The target is the UPF0102 protein SAMN05421820_110175. Its binding site centres on a helix that runs from a basic patch into a largely hydrophobic face, with neighbouring strands and loops forming the rim. The binder is a nanobody. All structures and binding changes described here are computational predictions, not experimental observations.

Target sequence: MALHNELGKRGEGIAREYLEDAGYRILNVNWKYARAEVDVIAEQGGKLIFVEVKTRTSIDYGHPEDFVDRKKEKQLEFASAAYIEMKNHQGEVRFDIIAIVFENKDLYKINHIEDAFWPS

Starting nanobody: QLQLVESGGGLVQPGGSLRLSCEASGFTVSNAPTFWYRQAPGKQRELVAFIYDYDETGYADSVKGRFTISRDNAKNTVYLQMNSLRPEDTAIYYCVTLIYLNRRASFYWGKGTPVTVSS

Modelled complex:
Amino acid sequence: MALHNELGKRGEGIAREYLEDAGYRILNVNWKYARAEVDVIAEQGGKLIFVEVKTRTSIDYGHPEDFVDRKKEKQLEFASAAYIEMKNHQGEVRFDIIAIVFENKDLYKINHIEDAFWPS
Amino acid sequence: QLQLVESGGGLVQPGGSLRLSCEASGFTVSNAPTFWYRQAPGKQRELVAFIYDYDETGYADSVKGRFTISRDNAKNTVYLQMNSLRPEDTAIYYCVTLIYLNRRASFYWGKGTPVTVSS
Repeated sequence: MALHNELGKRGEGIAREYLEDAGYRILNVNWKYARAEVDVIAEQGGKLIFVEVKTRTSIDYGHPEDFVDRKKEKQLEFASAAYIEMKNHQGEVRFDIIAIVFENKDLYKINHIEDAFWPS
Repeated sequence: QLQLVESGGGLVQPGGSLRLSCEASGFTVSNAPTFWYRQAPGKQRELVAFIYDYDETGYADSVKGRFTISRDNAKNTVYLQMNSLRPEDTAIYYCVTLIYLNRRASFYWGKGTPVTVSS
């Protein structure tokens, strides 16, 4: 429990730095609406991007990007709707996953999956 | 054509109850999030309650414990049960859904149903 919380916090920090370095403007982090949470909300070129950050160690089975369940997708759809309405956003919207796999405490790999899923 | 029709509003005394209905056509209520918003005269509209997949629900702090959102999938209808009504609940209540199309969010609003709480 405590180790996962620390990896998650580190992963979110890594994702934010990665996005900023890639030219995204960070609008919110850990944005909560009711019981739903969005890890990062960013803007690039008029697009509003809702980002789920996934972390794991190399010991864990499966890839983080392969494991965004249907319930989480629906939570993100809901939270994005609230955010879009509150901000009156008129442009395009995108849902991304940033997967961070820790090889050890000092080494990690980042996989940024743009357009990882779309509400249906 | 996607449509939302609200009903059930009216005049009620403080402490009273009303049940609003939002009947959907052109989509299935279980497949999209549904929101209730309200707008009082001269105020910005505000979110009141929502329901989405897996019956996840939530409420604005101002209505928690007094309002209950639910849905009946067989009738393709979302309800807002409003109990212990107060004068500050006076507003036009709107049923709203979101549809994602062409990488954009499109909000579909009902015409609204007015609720007046006064003695």

Numbering is sequential along each chain, not by an antibody scheme. Every mutation is made in the nanobody, on the best design so far, called the working design.

## Variant 1: positions 103 and 107

Glutamate stands in place of Arg103, which pairs with target Asp115, and tyrosine in place of Phe107, which touches target Ala81, Ile84 and Glu85. The result is a predicted loss. No reliable pose emerges, and neither mutation can be blamed alone.

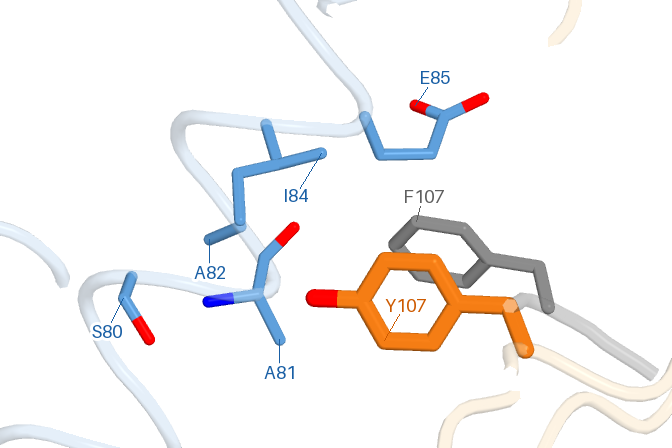
Tyrosine (orange) in place of Phe107 (gray), overlaid near target Ala81, Ile84 and Glu85 (blue). Here and below, any dashes link polar atoms that lie close in one sampled model; the discussion ignores those that don't recur across predictions.

## Variant 2: positions 35 and 52

This variant has tyrosine in place of Phe35, which contacts target Phe78 and Ala81, and phenylalanine in place of Tyr52, which contacts target Lys74, Gln75 and Phe78. It scores below the working design. Its pose is too uncertain to explain why.

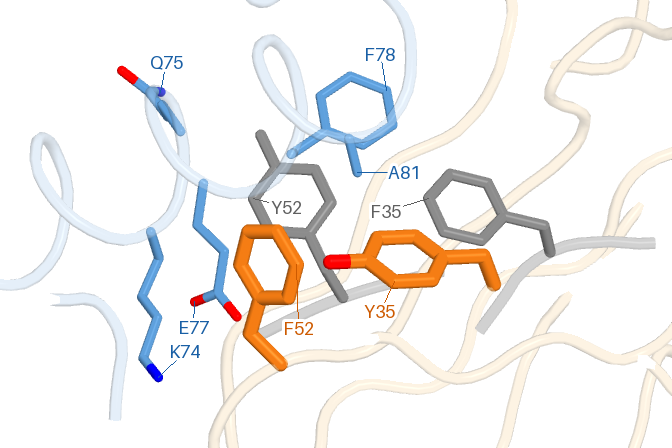
Tyrosine in place of Phe35 and phenylalanine in place of Tyr52, near target Lys74, Gln75 and Phe78.

## Variant 3: position 105

In CDR3, proline goes in place of Ala105, which rests against target Ile84. The predicted gain is large, and this becomes the working design. The pose shifts, and Pro105 contacts target Ser80, Ala81, Ile84 and Phe95. Its compact ring probably fills this mostly nonpolar patch while stiffening the loop.

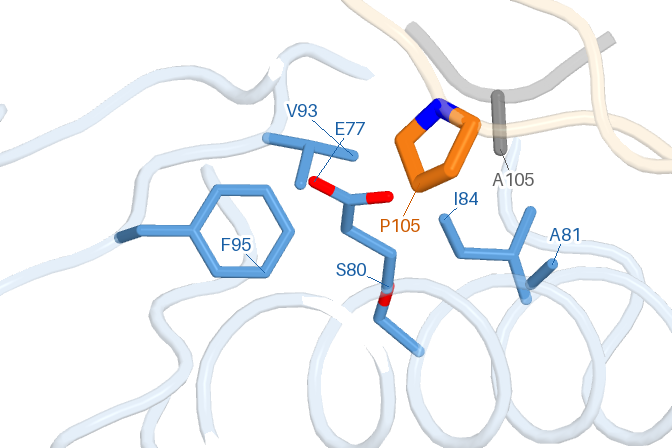
Proline in place of Ala105, overlaid near target Ser80, Ala81, Ile84 and Phe95.

## Variant 4: position 103

Glycine in place of Arg103 removes a side chain that pairs with target Asp115 and lies against Trp118. The variant is inferior by the score. Glycine only grazes Trp118, and the missing contacts or a looser loop may account for the loss.

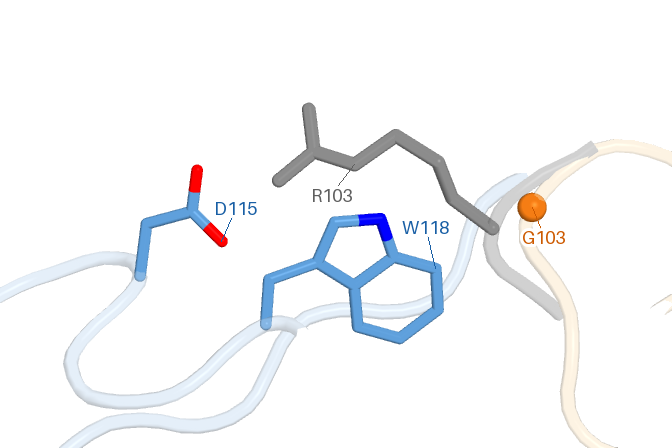
Glycine in place of Arg103, near target Asp115 and Trp118.

## Variant 5: position 53

CDR2 receives tryptophan in place of Asp53, which forms salt bridges with target Arg70 and Lys74. A large predicted loss follows. Tryptophan still touches Lys74 but forms neither bridge, suggesting that this basic patch favors negative charge over bulk.

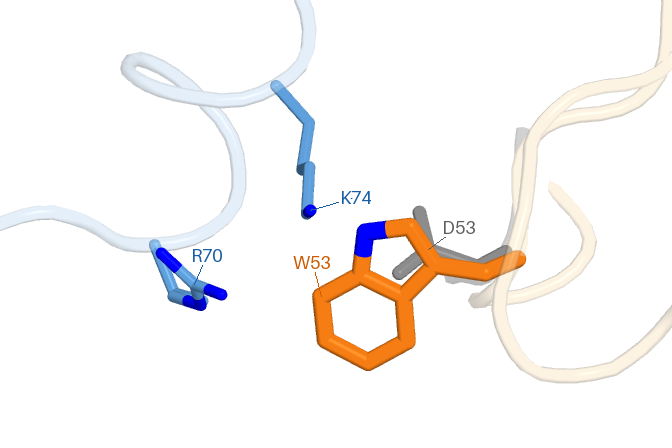
Tryptophan in place of Asp53, near target Arg70 and Lys74.

## Variant 6: positions 52 and 103

Tryptophan stands in place of Tyr52, which contacts target Lys74, Gln75 and Phe78, and phenylalanine in place of Arg103, the partner of target Asp115 and Trp118. The score is essentially unchanged, and neither mutation is kept. Trp52 retains the same partners, while Phe103 meets target Ser120. The Asp115 bridge may be dispensable, unless the mutations offset each other.

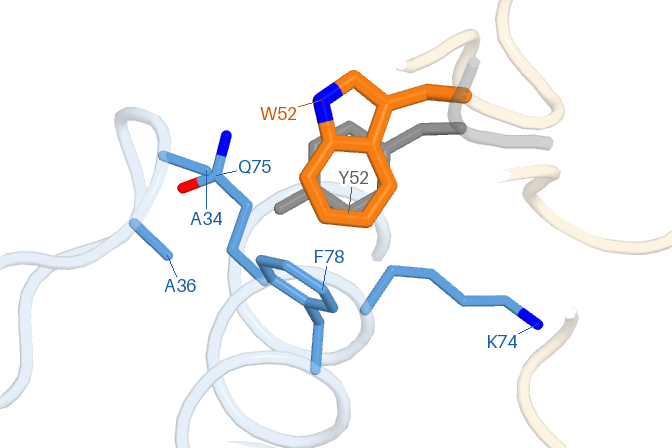
Tryptophan in place of Tyr52, near target Lys74, Gln75 and Phe78.

## Variant 7: positions 54 and 107

Glutamate goes in place of Tyr54, which touches target Lys71 and Lys74 and hydrogen-bonds to Gln75, and leucine in place of Phe107, which covers target Phe78, Ala81 and Ala82. The pair scores below the working design. Glu54 makes no lasting contact and Leu107 misses Ala82, so reduced packing at either position could be responsible.

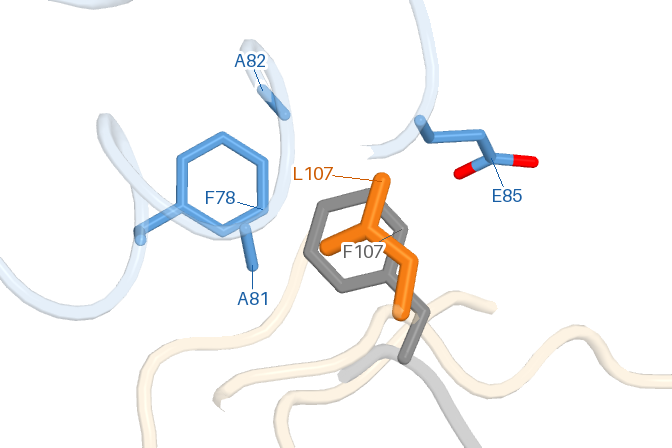
Leucine in place of Phe107, near target Phe78, Ala81 and Ala82.

## Variant 8: position 35

Tyrosine in place of Phe35, now alone, adds a hydroxyl to a ring lying against target Phe78. It scores about level with the working design and is not adopted. The ring still meets Phe78, and the hydroxyl apparently adds little.

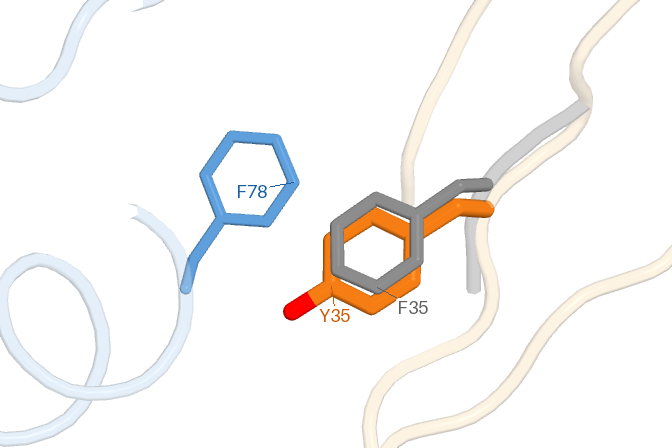
Tyrosine in place of Phe35, beside target Phe78.

## Variant 9: position 104

Isoleucine stands in place of Arg104, which hydrogen-bonds to the target backbone at His89 and Gly91 and touches Gln90 and Val93. Predicted binding holds roughly steady, and arginine stays. Isoleucine keeps only the Val93 contact, suggesting that those hydrogen bonds bring little net benefit.

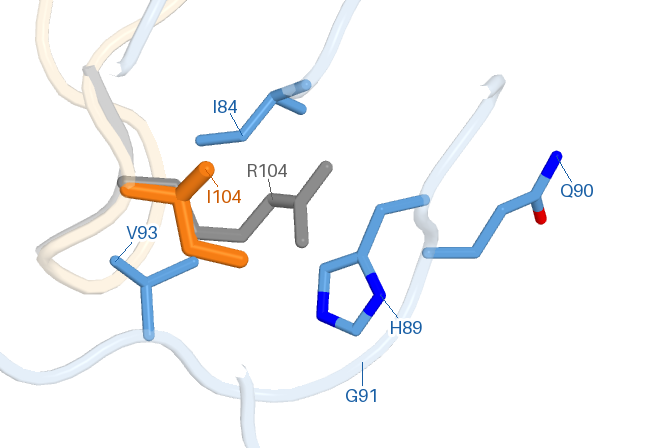
Isoleucine in place of Arg104, near target His89, Gln90, Gly91 and Val93.

## Variant 10: positions 53 and 106

This variant has glutamate in place of Asp53, the partner of target Arg70 and Lys74, and threonine in place of Ser106, which grazes target Ala81. It is superior by the score, and both mutations carry forward. Glu53 pairs with Lys74, while Thr106 remains peripheral. The contacts do not explain the gain or assign it to either mutation.

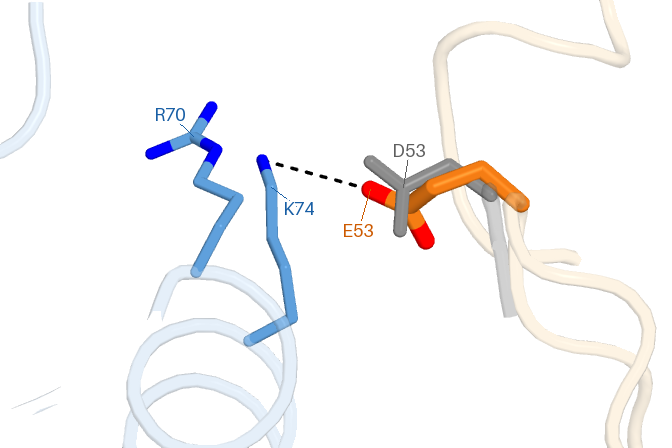
Glutamate in place of Asp53, near target Arg70 and Lys74.

## Variant 11: position 54

Leucine in place of Tyr54 removes the ring that contacts target Lys71 and Lys74, along with a hydrogen bond to Gln75. The outcome is a predicted loss. Leucine finds no stable partner, probably because it lacks tyrosine's reach and polar tip.

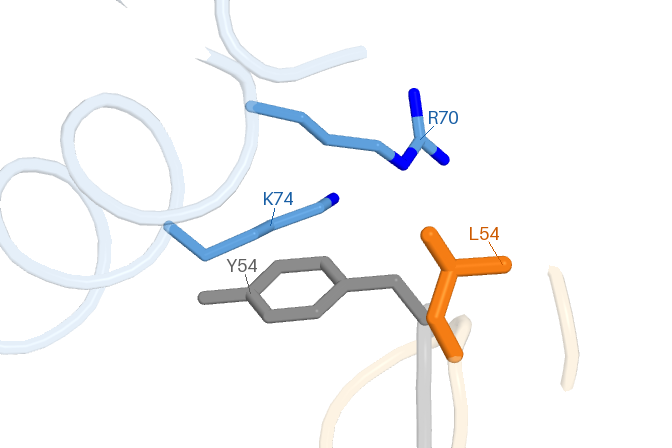
Leucine in place of Tyr54, overlaid near target Arg70 and Lys74.

## Variant 12: position 52

Leucine goes in place of Tyr52, which now lies against target Gln75 and Phe78. The variant scores far below the working design. Leu52 touches target Lys74 instead, the pose shifts, and binder Tyr54 loses its hydrogen bond to Gln75. An aromatic ring here may help seat CDR2.

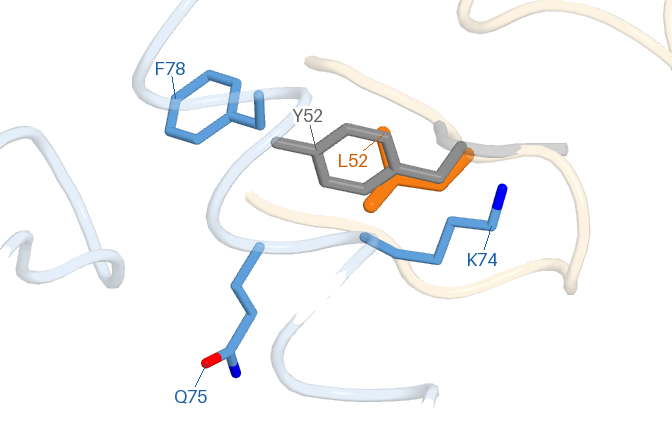
Leucine in place of Tyr52, overlaid near target Lys74, Gln75 and Phe78.

## Variant 13: positions 53 and 105

Tyrosine stands in place of Glu53, which pairs with target Lys74, and methionine in place of Pro105, which contacts target Ser80, Ala81, Ile84 and Phe95. The predicted loss is large, with no dependable pose. Losing either the charge or the rigid ring could contribute.

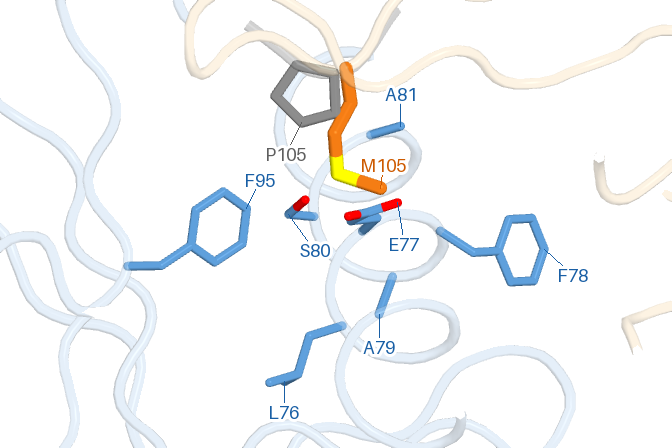
Methionine in place of Pro105, overlaid near target Ser80, Ala81 and Phe95.

## Variant 14: position 33

CDR1 receives aspartate in place of Pro33, which has no consistent contact with the target. This brings a predicted gain and joins the working design. Asp33 forms a salt bridge with target Lys74, which seems to outweigh repulsion from nearby target Glu77.

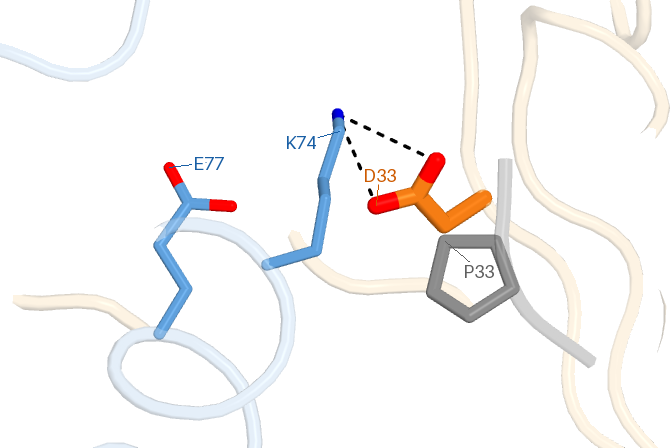
Aspartate in place of Pro33, near target Lys74 and Glu77.

## Variant 15: positions 35 and 54

Arginine goes in place of Phe35, which touches target Phe78, and glutamate in place of Tyr54, now against target Arg70 and Lys74. The variant is far inferior by the score. The arginine still meets Phe78, but Glu54 again finds no steady partner. Charge on a hydrophobic face and lost tyrosine packing are both plausible causes.

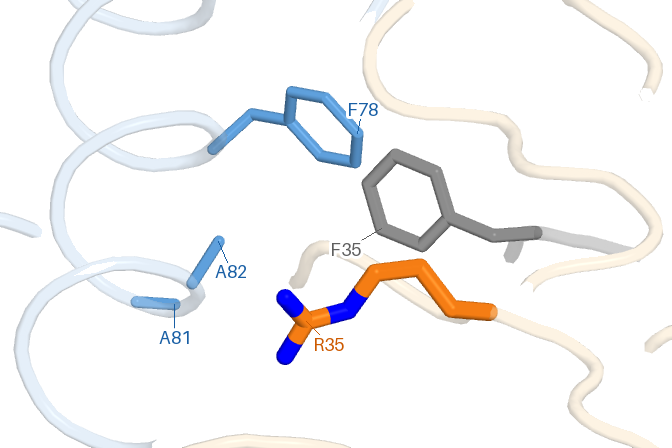
Arginine in place of Phe35, near target Phe78, Ala81 and Ala82.

## Variant 16: positions 54 and 107

This variant has tryptophan in place of Tyr54, which contacts target Arg70 and Lys74, and methionine in place of Phe107, which covers target Phe78, Ala81 and Ala82. It scores far below the working design. Met107 keeps those partners and Trp54 meets target Lys71, Lys74 and Gln75, but binder Asp33 and Tyr52 no longer pack against Lys74. Crowding there, or a poorer fit by flexible methionine, may be the cause.

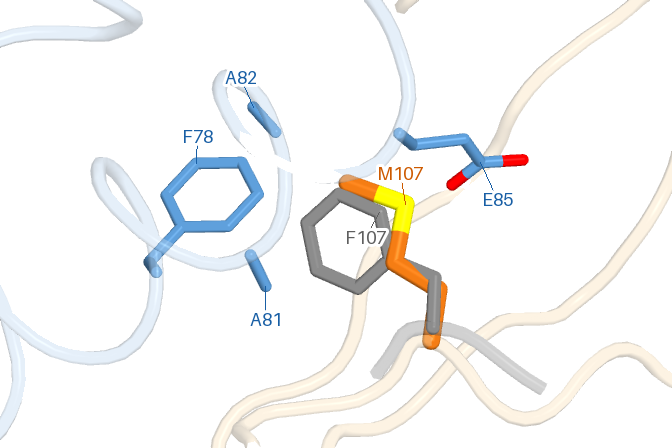
Methionine in place of Phe107, near target Phe78, Ala81 and Ala82.

## Variant 17: position 105

Lysine stands in place of Pro105, which rests on target Ser80, Ala81 and Ile84. The result is a large predicted loss. Lys105 instead contacts target Glu77 and approaches target Lys74, so lost packing and like-charge repulsion probably both count against it.

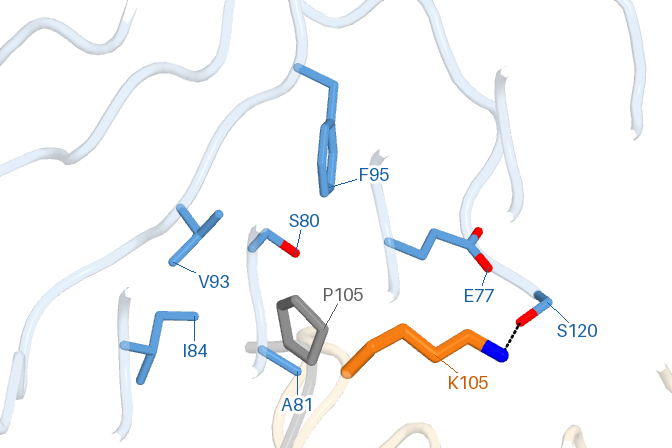
Lysine in place of Pro105, near target Glu77, Ser80, Ala81 and Ile84.

## The final design and the target's preferences

Variant 14 is the best design overall, scoring far above the start with a confidently modelled interface. It carries aspartate in place of Pro33, glutamate in place of Asp53, proline in place of Ala105 and threonine in place of Ser106.

Final nanobody: QLQLVESGGGLVQPGGSLRLSCEASGFTVSNADTFWYRQAPGKQRELVAFIYEYDETGYADSVKGRFTISRDNAKNTVYLQMNSLRPEDTAIYYCVTLIYLNRRPTFYWGKGTPVTVSS

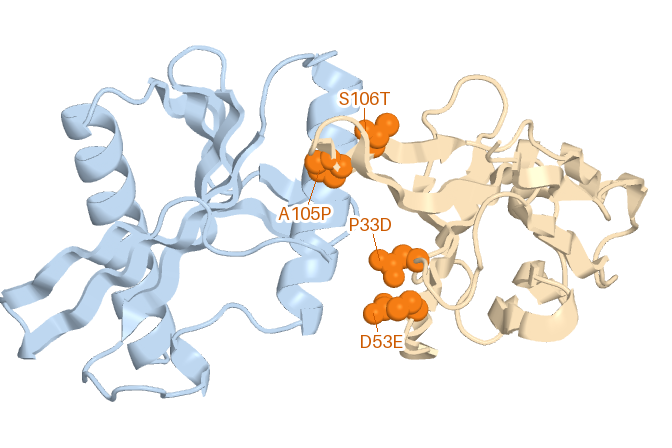
The final complex, with the target pale blue, the binder pale orange and side chains that differ from the start as orange spheres.

On the hydrophobic face of the target helix, the predictions favor compact, rigid proline at binder position 105, against target Ser80, Ala81 and Ile84. Binder Phe35 and Phe107 cover target Phe78, although the case for their rings rests on paired mutations. At the basic patch around target Lys74, the predictions favor acidic side chains at binder positions 33 and 53, an aromatic ring at 52 and tyrosine at 54. Binder positions 103 and 104, at the rim, appear more tolerant.

The predictions argue against lysine at binder position 105, glycine at 103, leucine at 52 or 54, and a bulky aromatic at 53. Acidic residues seem to help only where they can reach a partner: glutamate at 54 makes no lasting contact in either variant that carries it.